Designing a minibinder against SecB

The target is SecB from Lactiplantibacillus, annotated as a protein-export chaperone.

Target sequence: MSVLKFKGYVVNDMIYRKNSKFENENGKISLKPKLHEHDKVQDETIFVTLEVTAGSLEDKRMPFEASVSIQGEFEYIPEEDKDDFGITTFIKQNAVAILYPYVRTLMSNLTLASNENPAFLLPTINVSEVLERERQKD

Starting binder, 83 residues: RRYRWPRLSPAEARELAQDHRQVHQLLLDSLAREARSGSERDRRLLRFVAENFREFFREFDRRTGQRDFAPEFEDFFRRYLRQ

Predicted complex (target, then binder):
């Protein structure tokens, strides 16, 4: 029976930049988080990088751009009856689902530290839908 | 590089476990929908993902001193993975 075992993560980057072009409005602020994932496989070890960016410096309606990138280490031992198709996709979905809550906590802490804006809480996501949407975009 | 599980206070562990539960449940629901009309391969992949989450919550409970999250996930696991 194959198992994907989470071994922990490291933080690659936590970057907060105030948007100097931000225009002060009384309206709601939508930060539209974007998720990017990639993985690297070495033997029975899988390294999955999850980066989430909230806001933008190129949109004057956004007060900041904040980015969190972490890399998780996972052990995976495939079984003899494993399918060749699709298993990598499900490994990615598993790994992202494990890492996303940590990114959410880090993003909240990062944006709270600005002492200017409320902490930004990433939404709960459906990992399969988000990753499928990203794969299908050109 | 040294990959580590983060150290968490009991309150942090409870909040994070709830977040994990929500994210993992949404993914399992999506995979279960695909497996409902799908092949044996789709069902095997659903089981693979579900078993990985079960192992994750067992390890999470061990590392955080929580004892409740893995058993709660077992009830979810039975609902979606019994054949």
């Amino acid at each position: 029976m194959s198992v994907l075992k989470f071994k922990g993560y490291v933080v690659n980057d936590m970057i907060y930049r105030k948007n100097s072009k931000f225009e002060n409005e009384n309206g709601k602020i939508s930060l539209k988080p974007k998720l990017h994932e990639h993985d690297k496989v070495q033997d029975e070890t899988i390294f999955v990088t999850l980066e989430v960016t909230a806001g933008s410096l190129e949109d004057k309606r956004m007060p900041f751009e904040a980015s969190v990138s972490i890399q998780g280490e996972f052990e995976y031992i495939p079984e003899e009856d494993k399918d060749d198709f699709g298993i990598t996709t499900f490994i990615k979905q598993n790994a992202v689902a494990i890492l996303y809550p940590y990114v959410r906590t880090l993003m909240s802490n990062l944006t709270l530290a600005s002492n200017e804006n409320p902490a930004f809480l990433l939404p709960t996501i459906n990992v399969s839908e988000v990753l499928e949407r990203e794969r299908q975009k050109d | 590089r040294r990959y580590r599980w983060p150290r968490l206070s009991p309150a942090e562990a409870r909040e994070l476990a709830q977040d994990h539960r929500q994210v993992h449940q949404l993914l399992l629901d999506s995979l279960a929908r695909e497996a409902r009309s799908g092949s044996e391969r789709d069902r095997r992949l659903l089981r693979f993902v579900a078993e990985n989450f079960r192992e994750f919550f067992r390890e999470f409970d061990r590392r955080t001193g929580q004892r409740d999250f893995a058993p709660e996930f077992e009830d979810f696991f039975r609902r979606y993975l019994r054949q």

The site combines a helical surface around target Ala97, Ile98 and Pro101, strands bearing Tyr9 and Gln71, and neighbouring loops. The binder meets it with an N-terminal loop and helices 1 and 2. Every structure here is computed, and so is each verdict on whether binding rises, falls or holds. Each round mutates the template, the best binder so far.

1. What does P6Q/L27G/E55D do to the starting binder? Prediction: It ranks far worse, with no reliable pose. In the template, Pro6 rests on target Tyr9 and Tyr102, Leu27 on target Gln93 and Ser128, and Glu55 on target Val3. Glycine removes a packing side chain and may loosen helix 1, but any mutation here could be responsible.

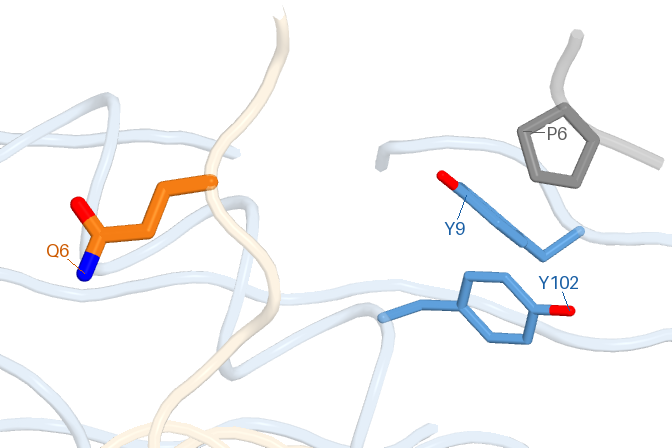
P6Q near target Tyr9 and Tyr102, overlaid on the earlier pose, with the old side chain gray, the new orange and target residues blue. These views use one predicted model apiece and draw its polar contacts as dashes; the text follows the consensus of the predictions, so the two can differ.

2. How does Y3N/H24Y/F60K fare? Prediction: The variant ranks worse. Binder Asn3 loses tyrosine's broad contact with the target strands, Tyr24 shifts its hydrogen bonding from target Ala97 to Asn94, and Lys60 gives up a faint touch on target Tyr102. Their individual costs cannot be separated.

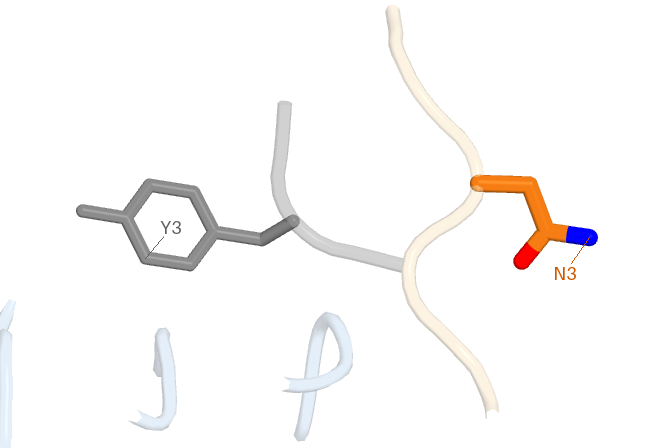
Y3N, with the old binder overlaid on the new pose and no target residue within drawing range.

3. What follows from H24L/R41M/F48S? Prediction: A far worse ranking, and no dependable pose. Binder His24 and Arg41 hydrogen-bond to the target backbone at Ala97 and Phe85, which greasy replacements cannot do. Serine also lacks the ring that binder Phe48 lays against target Ser2 and Tyr76.

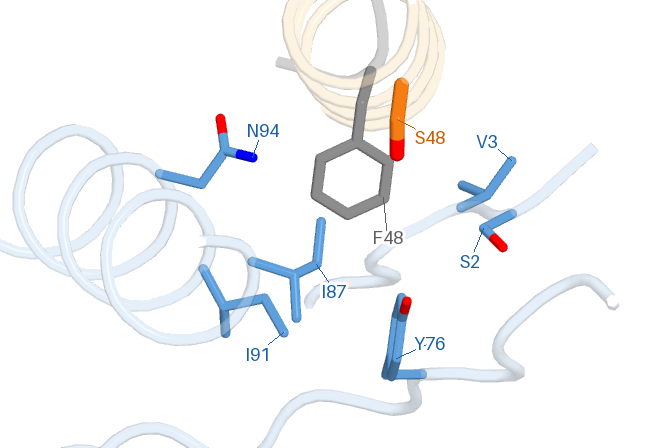
F48S overlaid on the earlier pose, near target Ser2, Val3 and Tyr76.

4. And P6M/L16Y/L27I? Prediction: This too ranks far worse and cannot be placed with confidence. The replacements are largely hydrophobic, so shape may be the issue: tyrosine could crowd target Pro101 and Tyr102, where binder Leu16 sits, and isoleucine branches closer to the helix backbone than leucine.

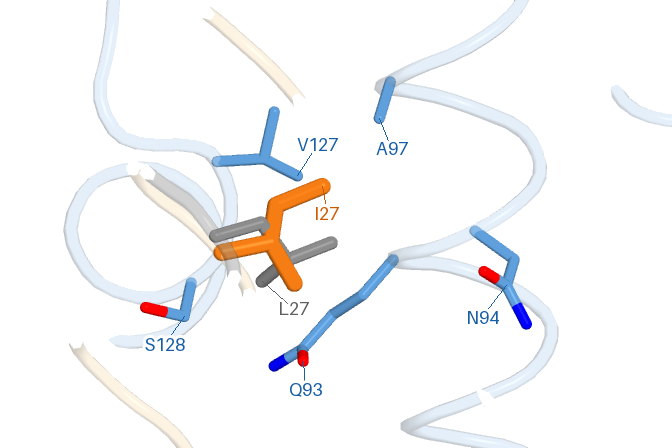
L27I overlaid on the earlier pose, near target Gln93 and Ser128.

5. What is the effect of R33Q/F56A? Prediction: The ranking holds about level, and the template stays. Binder position 33 has no lasting contact either way. Ala56 loses target Phe6 but still meets Ile98, suggesting that the ring is dispensable.

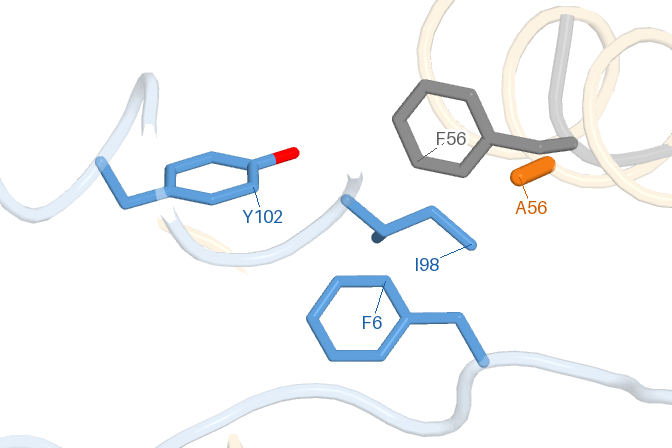
F56A beside target Phe6, Ile98 and Tyr102.

6. Where does L27F/F56I land? Prediction: It ranks far worse. Binder Phe27 still meets target Gln93 and Ser128, while Ile56 keeps only target Ile98, as alanine does. Nearby binder Phe48 and Val49 lose packing, so the new shapes may unseat helix 2. Bulk at 27 is a suspect, though untested alone.

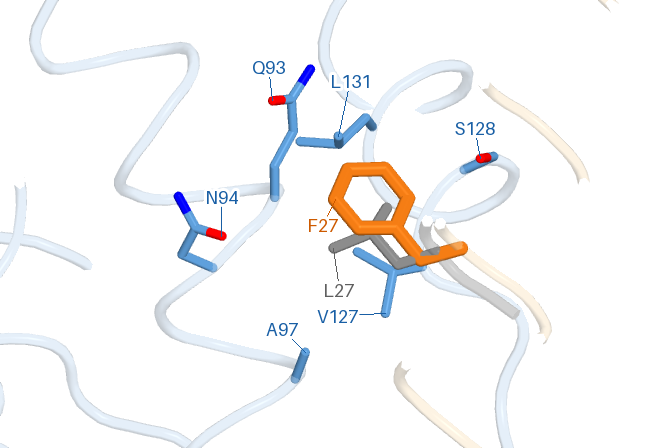
L27F among target Gln93, Ala97 and Ser128.

7. What happens with L16Q/R41V? Prediction: The design ranks far worse, without a trustworthy pose. Binder Gln16 brings a polar amide to the rings of target Pro101 and Tyr102, and the short Val41 cannot supply arginine's hydrogen bond to target Phe85. Either could be costly.

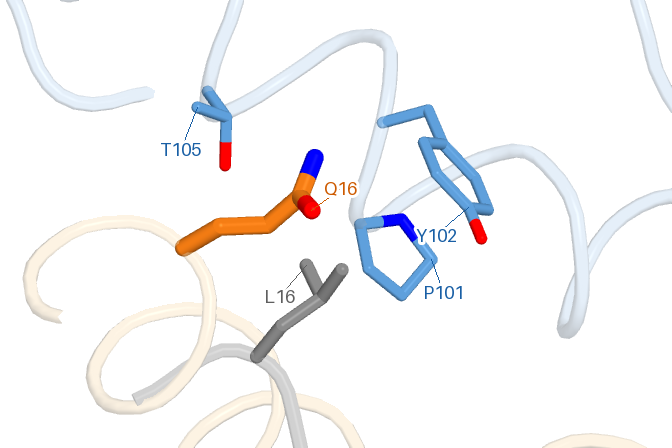
L16Q with target Pro101, Tyr102 and Thr105.

8. How does E51R/R82S compare? Prediction: It ranks better and becomes the template. Binder Arg51 only grazes target Met1, which the glutamate packs against, and position 82 in helix 3 stays clear of the target. These contacts do not explain the gain, although positive charge on helix 2 might suit the target's acidic loop around Asp83.

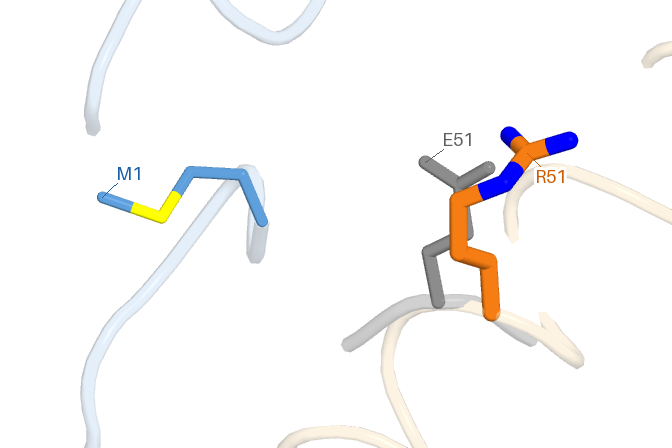
E51R next to target Met1.

9. What does R4M/R44N do to this template? Prediction: It ranks worse. Binder Met4 preserves the backbone hydrogen bond to target Tyr9, but Asn44 loses arginine's packing and salt bridge with target Asp83. The missing charge pair seems the likelier cause.

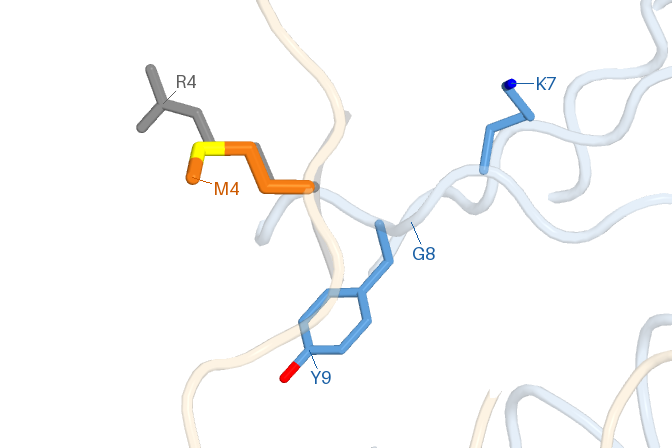
R4M alongside target Lys7, Gly8 and Tyr9.

10. What comes of L26Q/R44P/E55G? Prediction: Another worse ranking. Binder Gln26 merely brushes the target loop where leucine covers Thr124, Ile125 and Asn126. Pro44 trades the bridge to target Asp83 for contact with Phe85, and Gly55 nearly leaves target Ser2. Proline and glycine may also destabilize helix 2.

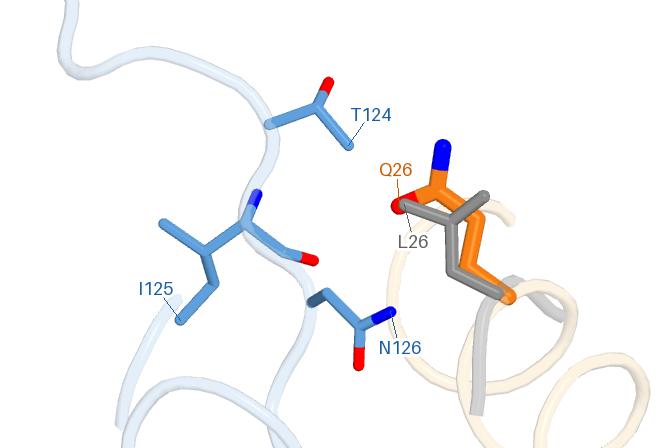
L26Q facing target Thr124, Ile125 and Asn126.

11. How does D19E/R51N turn out? Prediction: The pair ranks worse. Binder Glu19 retains its packing on target Pro101 and its salt bridge to Arg104, and Asn51 packs against target Met1. No lost contact accounts for the drop, though removing the positive charge at 51 may contribute.

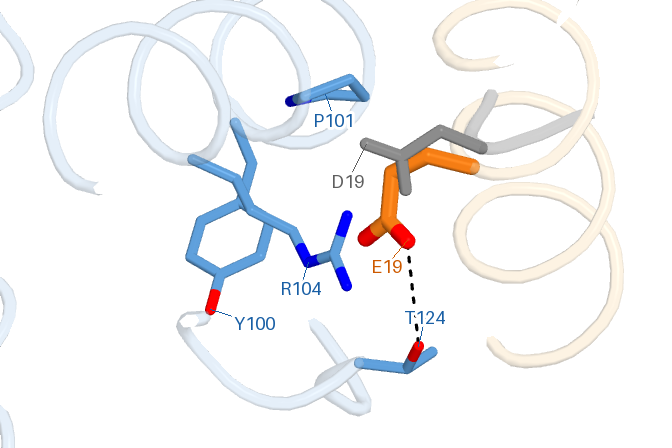
D19E near target Pro101 and Arg104.

12. What about Y3F/F48L/E55L? Prediction: It ranks about the same and is not adopted. Binder Phe3 covers the same target strands without tyrosine's hydrogen bond to Gln71. Leu48 keeps target Val3 and Phe85 and adds Phe90, while Leu55 meets target Met1 and Ser2. Hydrophobic packing appears sufficient here.

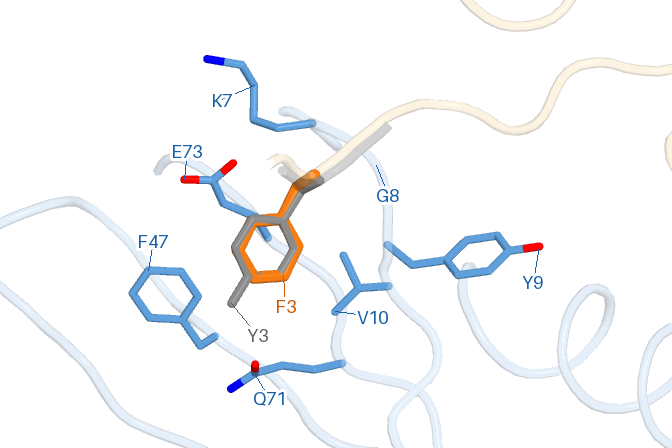
Y3F against target Tyr9, Val10, Phe47 and Gln71.

13. What is the result of Q22A/H24F/D68E? Prediction: This variant ranks better and takes over as the template. Binder Phe24 extends histidine's packing from target Ala97 to Ile98, and binder His20 switches its hydrogen bond from target Tyr102 to the Ile98 backbone. Position 22 still only skims target Thr124, and 68 remains off the interface. A nonpolar ring on a nonpolar patch is a plausible, though not isolated, cause.

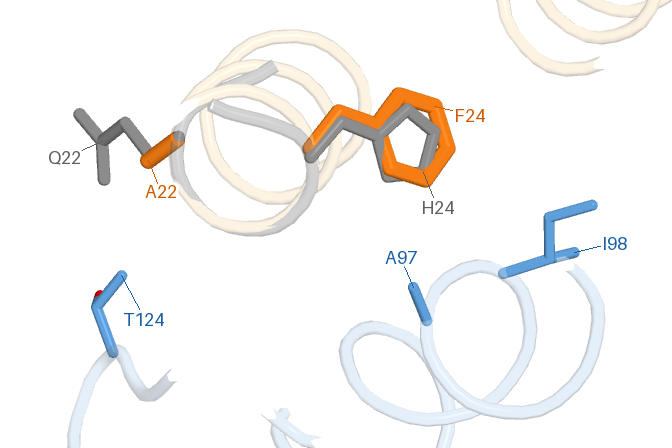
H24F and Q22A with target Ala97, Ile98 and Thr124.

14. How does N52R/F56T perform? Prediction: It ranks far worse. Binder Arg52 exchanges asparagine's hydrogen bonds with target Val3 and Asn94 for packing that reaches Leu4 and Phe90, while Thr56 loses target Phe6. Placing a charge and a hydroxyl among these hydrophobic residues may be the penalty.

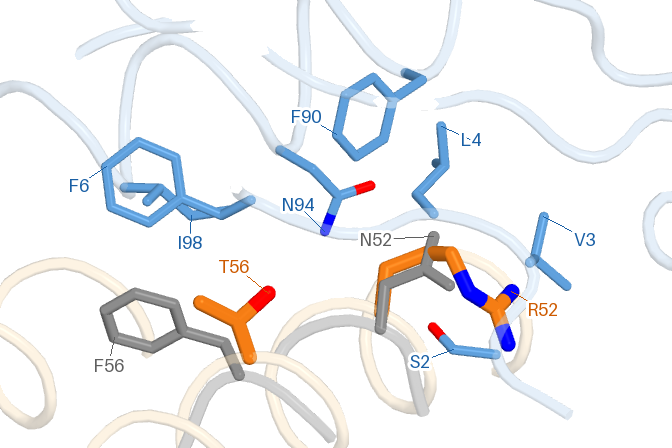
N52R and F56T near target Val3, Phe6, Phe90, Asn94 and Ile98.

15. What does Y3F/E40A/R78Q bring? Prediction: Little change in rank, so the template stands. Binder positions 40 and 78 have no stable target contact before or after. Phe3 again keeps the strand packing without bonding to target Gln71, so the hydroxyl looks optional.

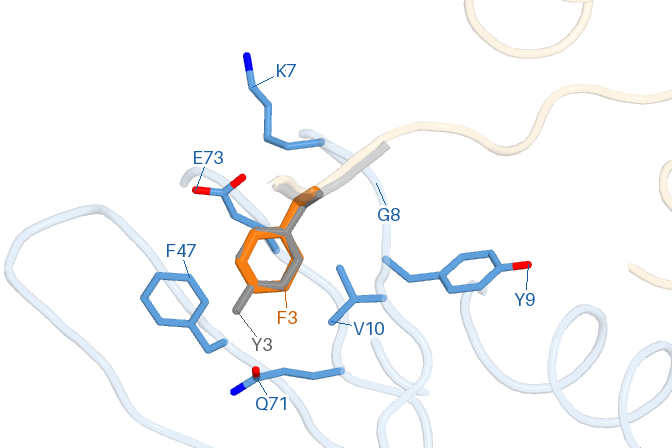
Y3F beside target Tyr9, Phe47 and Gln71.

16. Where does P6W/F24L/L27V place? Prediction: It ranks worse. Binder Trp6 loses proline's contact with target Tyr9 and Tyr102, Leu24 keeps target Ala97 but not Ile98, and Val27 hardly reaches target Gln93. Binder Tyr3 also slips off target Phe47 and Gln71, so the damage may be shared.

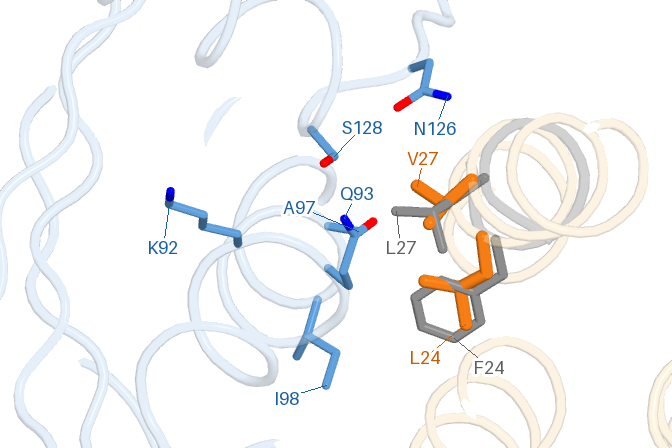
L27V and F24L near target Gln93, Ala97 and Ile98.

17. What happens with Y3F/L16M? Prediction: The two designs rank about equally, and the template is kept. Binder Phe3 behaves as before. Met16 maintains leucine's contact with target Pro101 and Tyr102 and adds Thr105, suggesting that a flexible, nonpolar chain fits there.

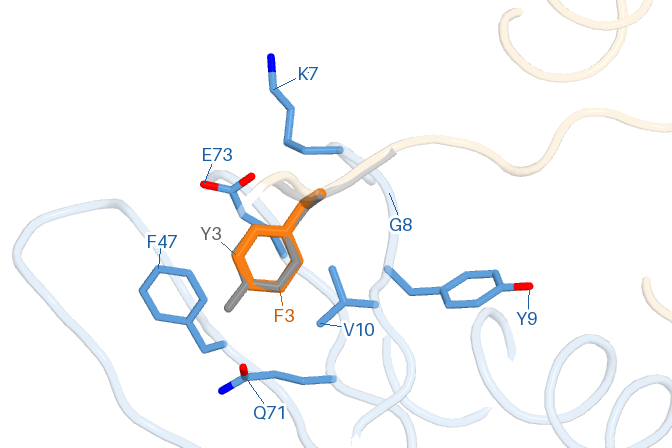
Y3F with target Val10, Phe47 and Glu73.

18. How does D19S/N52F fare? Prediction: It ranks about level and is not carried forward. Binder Ser19 loses the salt bridge to target Arg104. Phe52 replaces hydrogen bonds with packing on target Val3, Leu4, Asn94 and Ile98, among others. The polar contacts may be expendable, or the added packing may offset their loss.

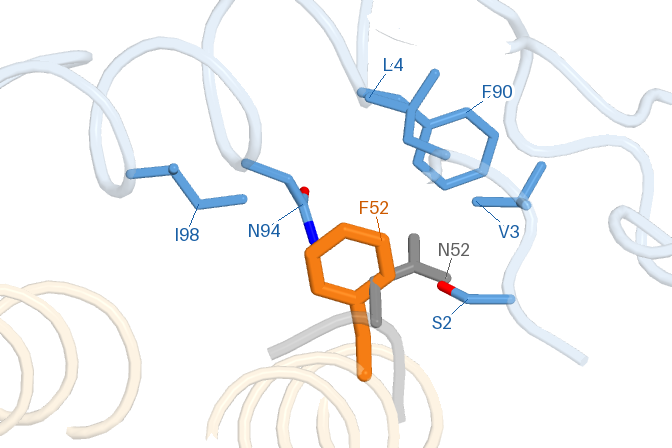
N52F among target Val3, Leu4, Asn94 and Ile98.

19. What does Y3N/L26V do? Prediction: The ranking barely moves, leaving the template in place. Binder Val26 shifts toward target Ile125 and Asn126. Asn3 abandons the strands, but binder Arg4 gains target Gly8 and Val10, and binder Trp5 gains Lys7, perhaps compensating. Y3N alone is therefore a doubtful explanation for round 2.

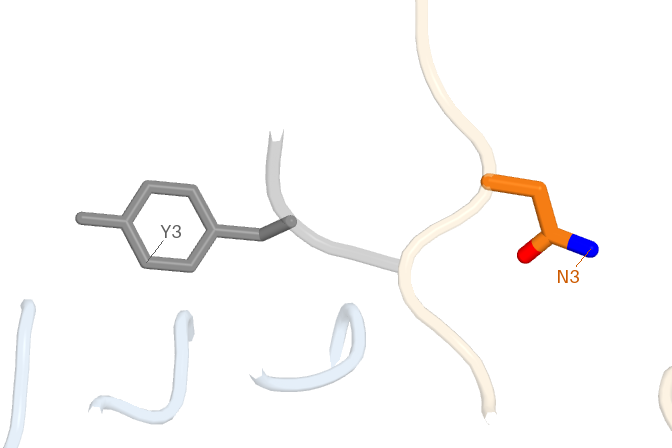
Y3N, with the old binder superposed on the new pose and no target residue near enough to show.

The best design is the template from round 13, carrying Q22A/H24F/E51R/D68E/R82S. It ranks better than the start and has a confidently predicted interface.

Final sequence: RRYRWPRLSPAEARELAQDHRAVFQLLLDSLAREARSGSERDRRLLRFVARNFREFFREFDRRTGQREFAPEFEDFFRRYLSQ

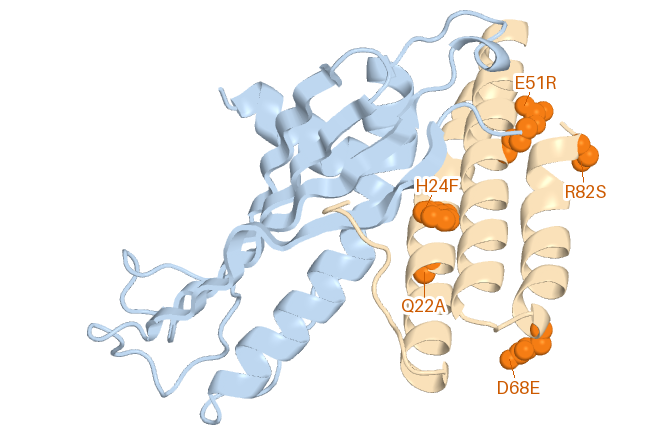
The final complex, with the target pale blue, the binder pale orange and mutated side chains as orange spheres.

What does this target want from a binder? The predictions favor nonpolar cover for target Ala97, Ile98, Pro101 and Tyr102: leucine or methionine at binder 16 and phenylalanine at 24, with His20, Val23 and Phe53 present but untested. They favor keeping binder Pro6 against target Tyr9, Leu27 against target Gln93, and Arg41 and Arg44 at the target's Asp83 loop. Every variant altering these four ranks worse, though always with other mutations present. Arg51 is also favored, for uncertain reasons.

Binder 26 and 48 appear to suit hydrophobic side chains, and 52 accepts asparagine or phenylalanine. The N-terminal loop pairs its backbone with target Tyr9, while the rings at binder 3 and 56 can each be given up at little predicted cost. The predictions lean against glycine or proline within the contacting helices, polar replacements at 16, 26 or 48, and arginine at 52 combined with threonine at 56.